The target is the DNA topology modulation protein FlaR from Bacillales.

Target sequence: MGGTLNKIHIIGAVGSGKTTLARKLSNSLSLPLYELDNLVWERRKEGDIRRPPELRDAYLNEIIQLDRWIIEGAQHLWVNQSFQRADLMILLDVPYRQRVTQIMKRYVLQKAGMEKAHYTPSLQLLKKMFEWNNDYQNYERESILRMLEPYKNKLQIISSKKETKAFLDATVIPLK

Starting nanobody, numbered sequentially along the chain: EVQLVESGGGLVQAGGSLRLSCVASGITRNILFMAWYRQPPGNERDWVATILVTETRYADSVKGRFTVSRDNAKNTLYLQMNSLEPEDTATYYCWDVIREIWGQGTLVTVSS

Predicted complex (target, then binder):
């Protein structure tokens, strides 16, 4: 039996590893995974189209009515209903330096494996990712923590890869 | 940074009861994933109980006698031990499963 962890909301900044964690939990707990970016954007071959807030919110409301789900994303301002319904909330609050390292590591690996003339656009995206990380660290992080305070009794903050592994082991693997 | 402090140990006669406390201090505000272990004299540390958010699990040797509970307002984990037996004599430790931090332990001695 899967116990009481049927509805999980994961919050984390770019470079935090939130999607990787969400996928591992989805596989391990057999819970459907819903990425907030897919609610905000309609994925199309010609380019993603941003959904109107009313439709985005309606899709979220349909998901949270289900008995089993994992929701993950960086957005926190329009998802309070998901917080209220979750059995467990996770904030992936990885230190700034670790997020920067992950962004740089990914960029270097992509560059080493690429031969296309798209390095200039990749550098612009890399700069934007650092800007988003700075905004999170300097402004959004504190706001998110304040917003999550009412949910502290079901909120687990995870701040490292070691803690992520310990969490995964505790939710999936037998104790001892 | 984060510290766990157990208390409530002592000497008790067989059949008696004790309540152990584990207070979490420092930066942690979440004790969602916590466990109790015990180390009998001269032996290895044994698992006693785990609390996972709202679900609790117990070792077979303590089921029905021990109860784990949590007071989130006080950041405190409790172990209520009833019907104590001499075999329950051990140093009891709380364990933060996520941070992988042990407390310093509290000694429980059950005399026959």
């Amino acid at each position: 039996m899967g116990g009481t962890l049927n509805k999980i909301h994961i919050i984390g900044a770019v470079g935090s590893g939130k999607t990787t964690l969400a996928r591992k939990l989805s596989n391990s707990l057999s819970l459907p995974l819903y990425e907030l970016d897919n609610l905000v954007w309609e994925r199309r071959k010609e380019g993603d189209i941003r959904r109107p807030p009313e439709l985005r919110d309606a899709y979220l409301n349909e998901i949270i009515q289900l008995d089993r789900w994992i929701i993950e994303g960086a957005q926190h301002l329009w998802v309070n209903q998901s917080f209220q319904r979750a059995d467990l909330m996770i904030l992936l609050d990885v230190p700034y330096r670790q997020r920067v390292t992950q962004i740089m590591k990914r960029y270097v690996l992509q560059k080493a494996g690429m031969e296309k003339a798209h390095y200039t656009p990749s550098l612009q995206l890399l700069k934007k990712m650092f800007e988003w990380n700075n905004d999170y660290q300097n402004y959004e992080r504190e706001s998110i923590l304040r917003m999550l305070e009412p949910y502290k009794n079901k909120l687990q903050i995870i701040s490292s890869k070691k803690e992520t592994k310990a969490f995964l082991d505790a939710t999936v693997i037998p104790l001892k | 940074e984060v510290q766990l402090v157990e208390s409530g140990g002592g000497l008790v006669q067989a059949g008696g009861s004790l309540r152990l406390s584990c207070v979490a201090s420092g930066i942690t505000r979440n004790i969602l994933f916590m466990a109790w272990y015990r180390q009998p004299p001269g032996n290895e540390r044994d698992w006693v109980a785990t609390i996972l958010v709202t679900e609790t699990r117990y070792a077979d040797s303590v089921k029905g006698r021990f109860t784990v509970s949590r007071d989130n307002a006080k950041n405190t984990l409790y172990l209520q031990m009833n019907s104590l037996e001499p075999e329950d004599t051990a140093t009891y430790y709380c364990w933060d499963v996520i941070r992988e931090i042990w407390g310093q332990g509290t000694l429980v001695t059950v005399s026959s």

All structures and effects on binding here are computed, so they are plausible estimates rather than measurements.

The first candidate carries I98V in CDR3 and, compared with the starting design, is predicted to reduce affinity for the target. Binder Ile98 rests against the target's Gln156, Glu163 and Phe167, whereas the valine variant cannot be placed reliably. Removing a carbon may loosen this packing. The starting design remains the reference.

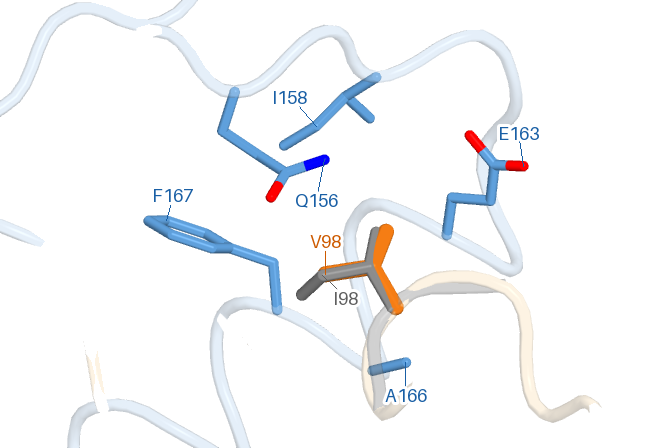
I98V beside target Gln156, Glu163 and Phe167, with the old side chain gray, the new one orange and target residues blue. Only one of the repeated predictions is pictured each time, with dashes for its possible hydrogen bonds; some don't hold up in repeat predictions, and the text doesn't count them.

Following R29Y in CDR1 and E100S in CDR3, the complex is predicted to be more stable. Binder Arg29 and Glu100 give up their salt bridges to target Glu149 and Lys162, respectively. The new Tyr29 lies against target Leu145, Lys152, Leu155 and Ile157 and hydrogen-bonds to the Leu145 backbone, while Ser100 only grazes target Lys162. Binder Asn30 also leaves target Gln156 and gains hydrogen bonds to Asn153 and the Lys152 backbone. An aromatic ring plausibly suits the largely nonpolar patch, though neither mutation can be credited alone. Both enter the reference.

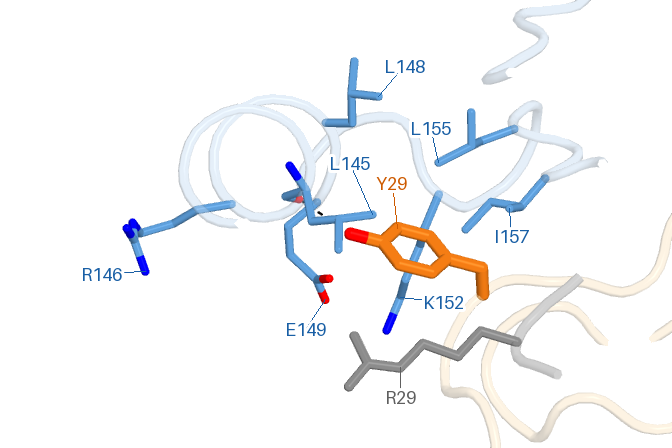
R29Y among target Leu145, Glu149, Lys152, Leu155 and Ile157.

Should I98V be adopted on this new background, the target is expected to be held more weakly. Valine now reaches the same target residues as isoleucine: Gln156, Glu163 and Phe167. The partners alone do not explain the loss, although the smaller side chain may fill the space less snugly. The binder keeps Ile98.

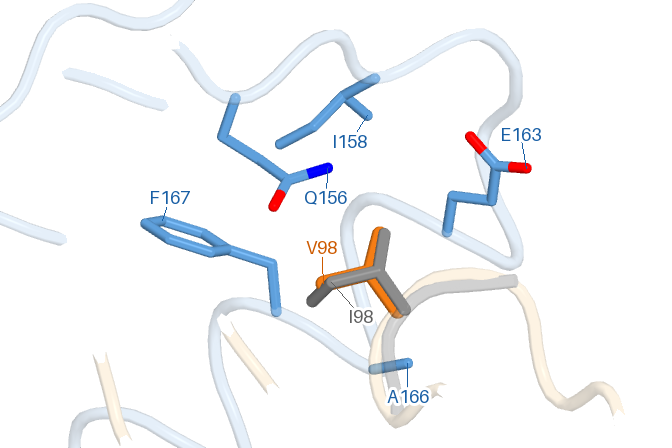
I98V near target Gln156, Ile158, Glu163 and Phe167.

When E55V is introduced into CDR2 of the reference, predicted binding holds roughly steady. Binder Glu55 touches target Met1 and hydrogen-bonds to the backbone of Met1 and Gly2, while valine leans on target Thr4 instead. Chain ends are often mobile, which may make either arrangement worth little. The reference is unchanged.

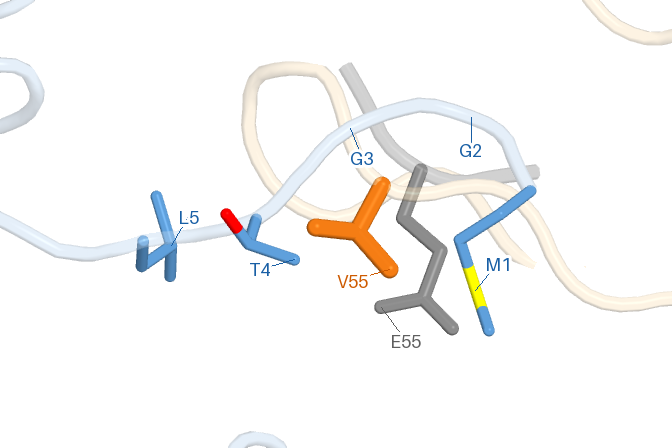
E55V alongside the target's N-terminal residues, Met1 to Leu5.

The computed annotation for Y29G with R99F is strongly affinity-reducing. In the reference, binder Tyr29 covers the target patch around Leu145 and Ile157, and Arg99 in CDR3 only brushes target Gln156 and Glu163. The candidate has no dependable bound arrangement. Glycine removes the ring and makes CDR1 more flexible, a likely cost, but the new phenylalanine could also contribute. Neither mutation is kept.

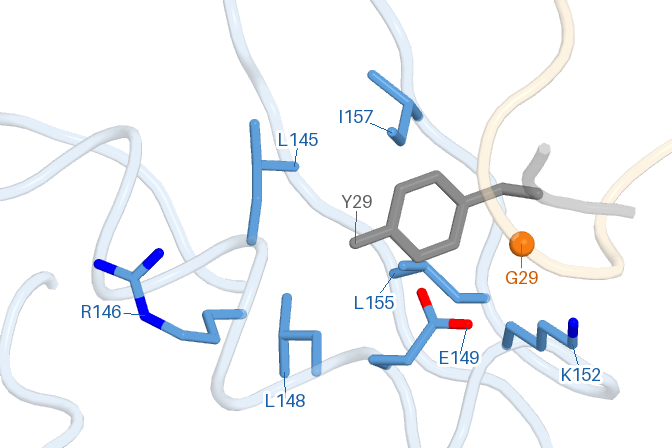
Y29G, laid onto the reference pose, near target Leu145, Lys152, Leu155 and Ile157.

Following Y29F together with R57F in CDR2, modelled affinity decreases sharply. Phenylalanine retains the ring of binder Tyr29 but lacks the hydroxyl that can bond to the target backbone. Binder Arg57 has only glancing contact with target Met1 and Pro174 beforehand. The candidate's placement is too uncertain to read new contacts, so the loss cannot be assigned to either mutation. The reference stands.

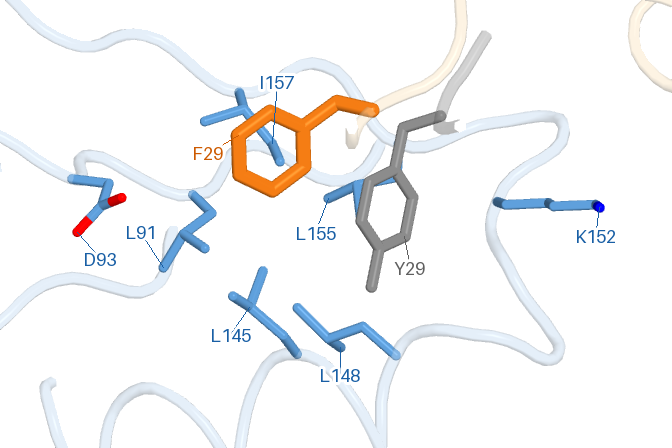
Y29F, superimposed on the reference pose, with target Leu145, Leu148, Lys152 and Ile157.

L52Y in CDR2, compared with the reference, is predicted to enhance affinity. Both leucine and tyrosine sit against target Ala170, so no new partner explains the gain; the broader ring may cover that small helical side chain better. Binder Tyr29 meanwhile loses its hydrogen bond to the target Leu145 backbone, which suggests that this bond is dispensable. L52Y joins R29Y and E100S in the reference.

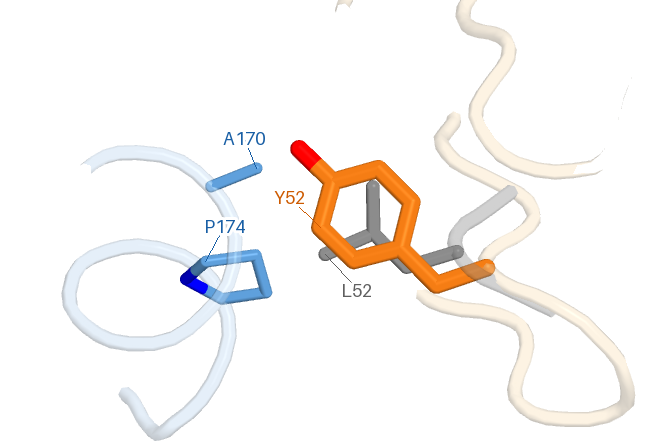
L52Y next to target Ala170 and Pro174.

Following N30P in CDR1, the modelled complex is less stable. Binder Asn30 hydrogen-bonds to the backbone of target Lys152 and Asn153, whereas proline simply rests against Lys152. The binder's framework Asn72 also loses its packing against target Asn153. Proline cannot donate a hydrogen bond and restricts the backbone, and either property could spoil the fit to this target loop. The binder retains Asn30.

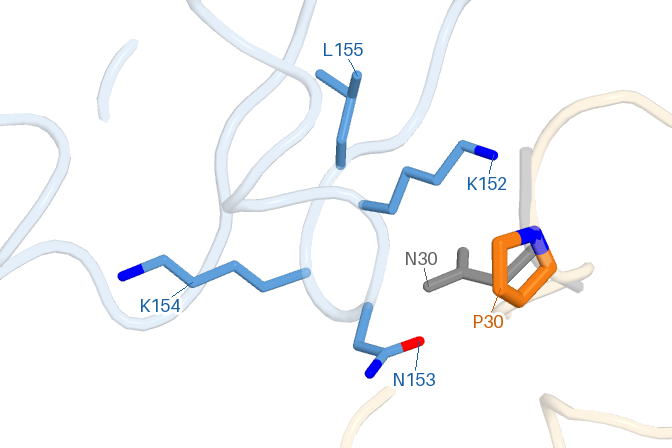
N30P facing target Lys152, Asn153, Lys154 and Leu155.

Should E55V be adopted now that the binder has Tyr52, the target is expected to be held about as tightly. Here glutamate touches target Gly3, and valine touches both Gly3 and Thr4. The target's N-terminus again seems to have little preference between a charged and a nonpolar neighbor. The mutation is not carried forward.

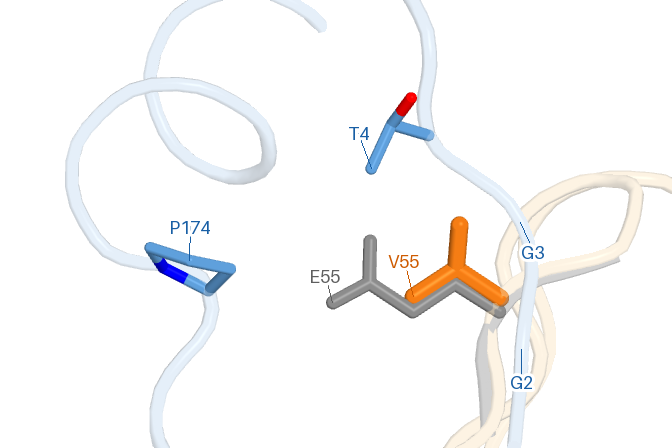
E55V near target Gly2, Gly3, Thr4 and Pro174.

When S100Q is introduced into CDR3, predicted binding improves. Binder Ser100 has no lasting contact in the reference, but glutamine reaches Lys162 and Ala166 on a target helix. Binder Tyr52 also gains contact with target Met1. The longer side chain probably supplies packing that serine is too short to make, while its amide can remain comfortable near water. This candidate becomes the reference.

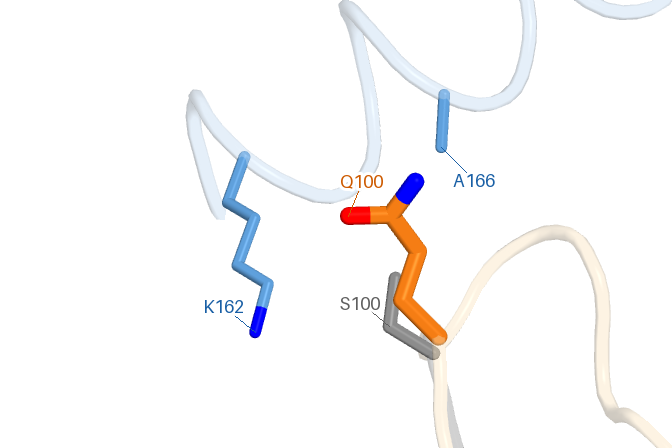
S100Q beside target Lys162 and Ala166.

The pairing of L32I in CDR1 with E55V is annotated as affinity-reducing in the prediction. Binder Leu32 lies along target Lys154, Leu155 and Gln156, while isoleucine trades Gln156 for Asn153. Valine replaces the hydrogen bond from binder Glu55 to the target Met1 backbone with packing against Gly3 and Thr4. Other binder residues shift too: Tyr52 leaves target Met1 and Ala170 for Leu5, Phe33 gains target Thr171, and Val53 gains target Leu88. Since E55V alone is near neutral on earlier backgrounds, the altered branching at position 32 is the likelier cause, though it is not isolated. Both mutations are dropped.

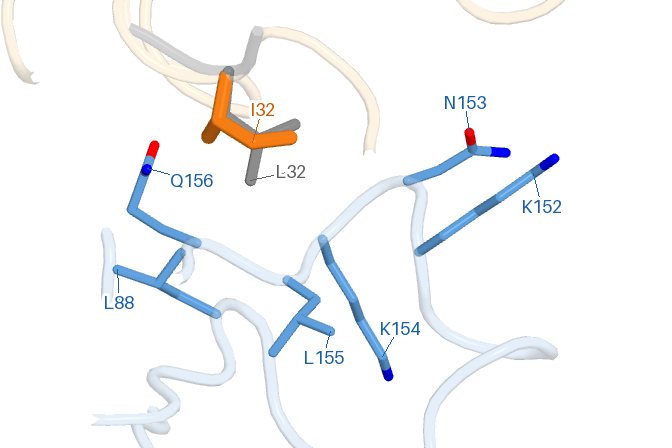
L32I with target Leu88, Asn153, Lys154, Leu155 and Gln156.

Predicted affinity following F33R in CDR1 falls far below that of the reference. Binder Phe33 nestles among target Met1, Leu88, Gln156 and Phe167, and the arginine variant finds no convincing position on the target. Exchanging an aromatic ring for a charge in such nonpolar surroundings probably costs both packing and hydration. The binder keeps Phe33.

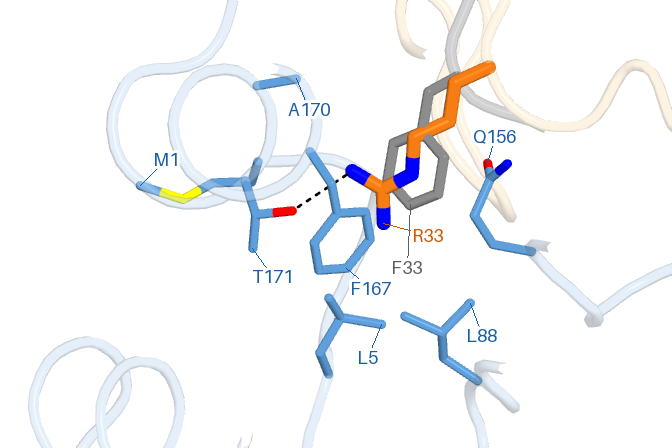
F33R amid target Met1, Leu88, Gln156 and Phe167.

L32F combined with V53I in CDR2 is predicted to reduce affinity greatly. Phenylalanine keeps none of leucine's steady contacts with target Lys154 to Gln156, while isoleucine settles against target Leu88, which valine only skims. Binder Asn30 loses its bond to the target Lys152 backbone, and binder Tyr52 parts from target Met1. The ring may be too bulky for position 32, although V53I could share responsibility. Neither is retained.

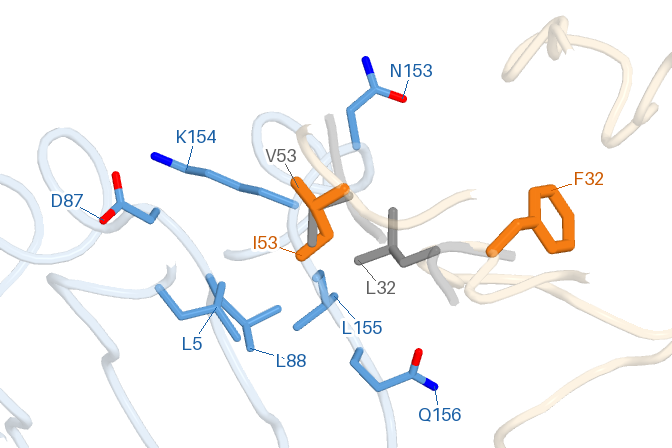
L32F and V53I near target Leu5, Asp87, Leu88 and Asn153 to Gln156.

Following L32P, the computed complex is much less stable. Of leucine's target partners, proline keeps only Gln156. The losses spread through the binder: Asn30 no longer bonds to the target Lys152 backbone, Phe33 leaves target Gln156, and Tyr52 leaves target Met1. This suggests that leucine both packs directly and supports a CDR1 shape that positions its neighbors. The reference keeps Leu32.

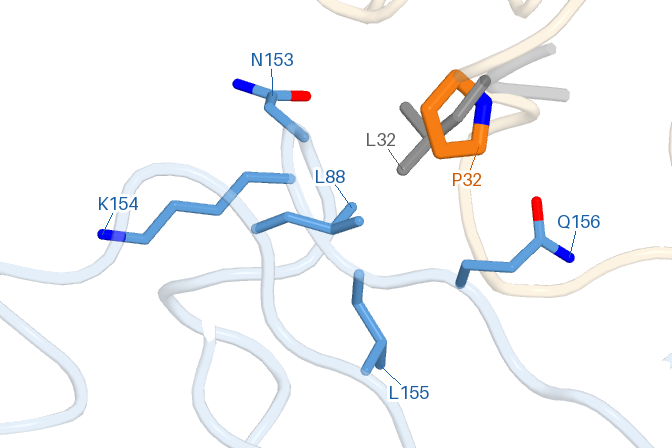
L32P beside target Leu88, Lys154, Leu155 and Gln156.

Should V53A be adopted, the hold on the target is expected to weaken. Binder Val53 lightly touches target Leu5, Asp87 and Leu88, and alanine makes no consistent contact. A new hydrogen bond between binder Thr54 and target Thr4 apparently does not compensate. Even loosely packed bulk may help to fill this space or shape CDR2, so valine stays.

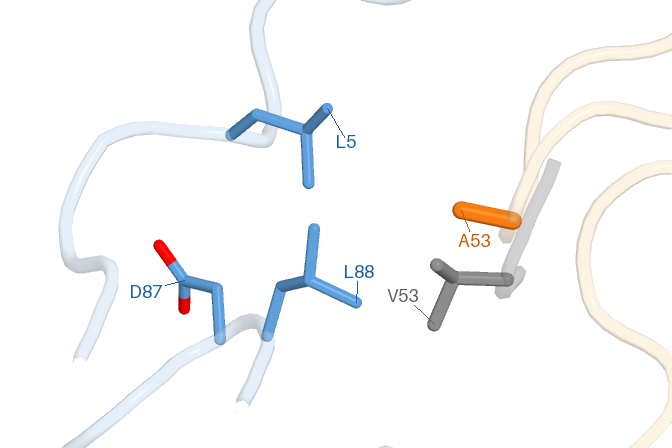
V53A opposite target Leu5, Asp87 and Leu88.

When Y29K is introduced into the reference, predicted binding declines steeply. Binder Tyr29 lies against target Leu145, Lys152 and Ile157, while lysine finds no stable partner, not even the target Glu149 that pairs with the original arginine. This single mutation supports the inference that a broad ring suits the patch better than a flexible, charged chain. The reference is unchanged.

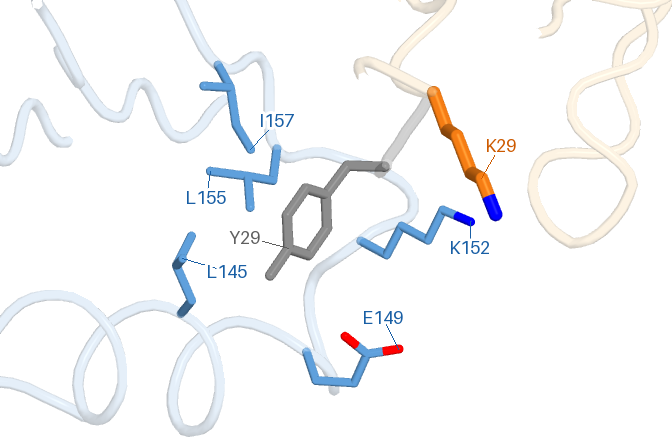
Y29K among target Leu145, Glu149, Lys152 and Ile157.

The best design overall carries R29Y, L52Y and E100Q, the last reached by way of serine. It is predicted to bind far better than the starting nanobody, with moderate confidence in the modelled interface.

Final sequence: EVQLVESGGGLVQAGGSLRLSCVASGITYNILFMAWYRQPPGNERDWVATIYVTETRYADSVKGRFTVSRDNAKNTLYLQMNSLEPEDTATYYCWDVIRQIWGQGTLVTVSS

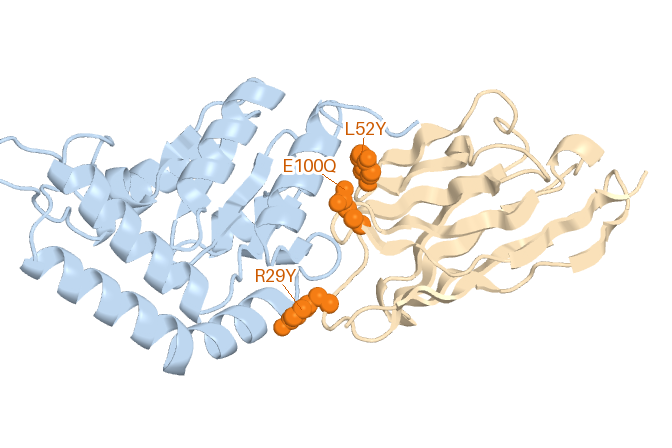
The whole final complex, with the target pale blue, the binder pale orange and the side chains that differ from the start as orange spheres.

Against FlaR, the predictions favor a binder anchored by CDR1. They favor tyrosine at position 29 against target Leu145, Lys152 and Ile157, and a hydrogen-bonding asparagine at 30 for the target backbone at Lys152. Position 32 does best with leucine along target Lys154 to Gln156, and position 33 with phenylalanine against target Leu88 and Phe167. In CDR2, they prefer tyrosine at 52 over target Ala170 and valine rather than alanine at 53, while 55 tolerates glutamate or valine. In CDR3, they favor isoleucine at 98 against target Gln156, Glu163 and Phe167, and the reach of glutamine at 100 toward target Lys162 and Ala166. They disfavor lysine at binder position 29, arginine at 33, proline at 30 or 32, and smaller side chains at 53 or 98. Less certainly, because the evidence comes from paired mutations, they also disfavor glycine or phenylalanine at 29 and isoleucine or phenylalanine at 32.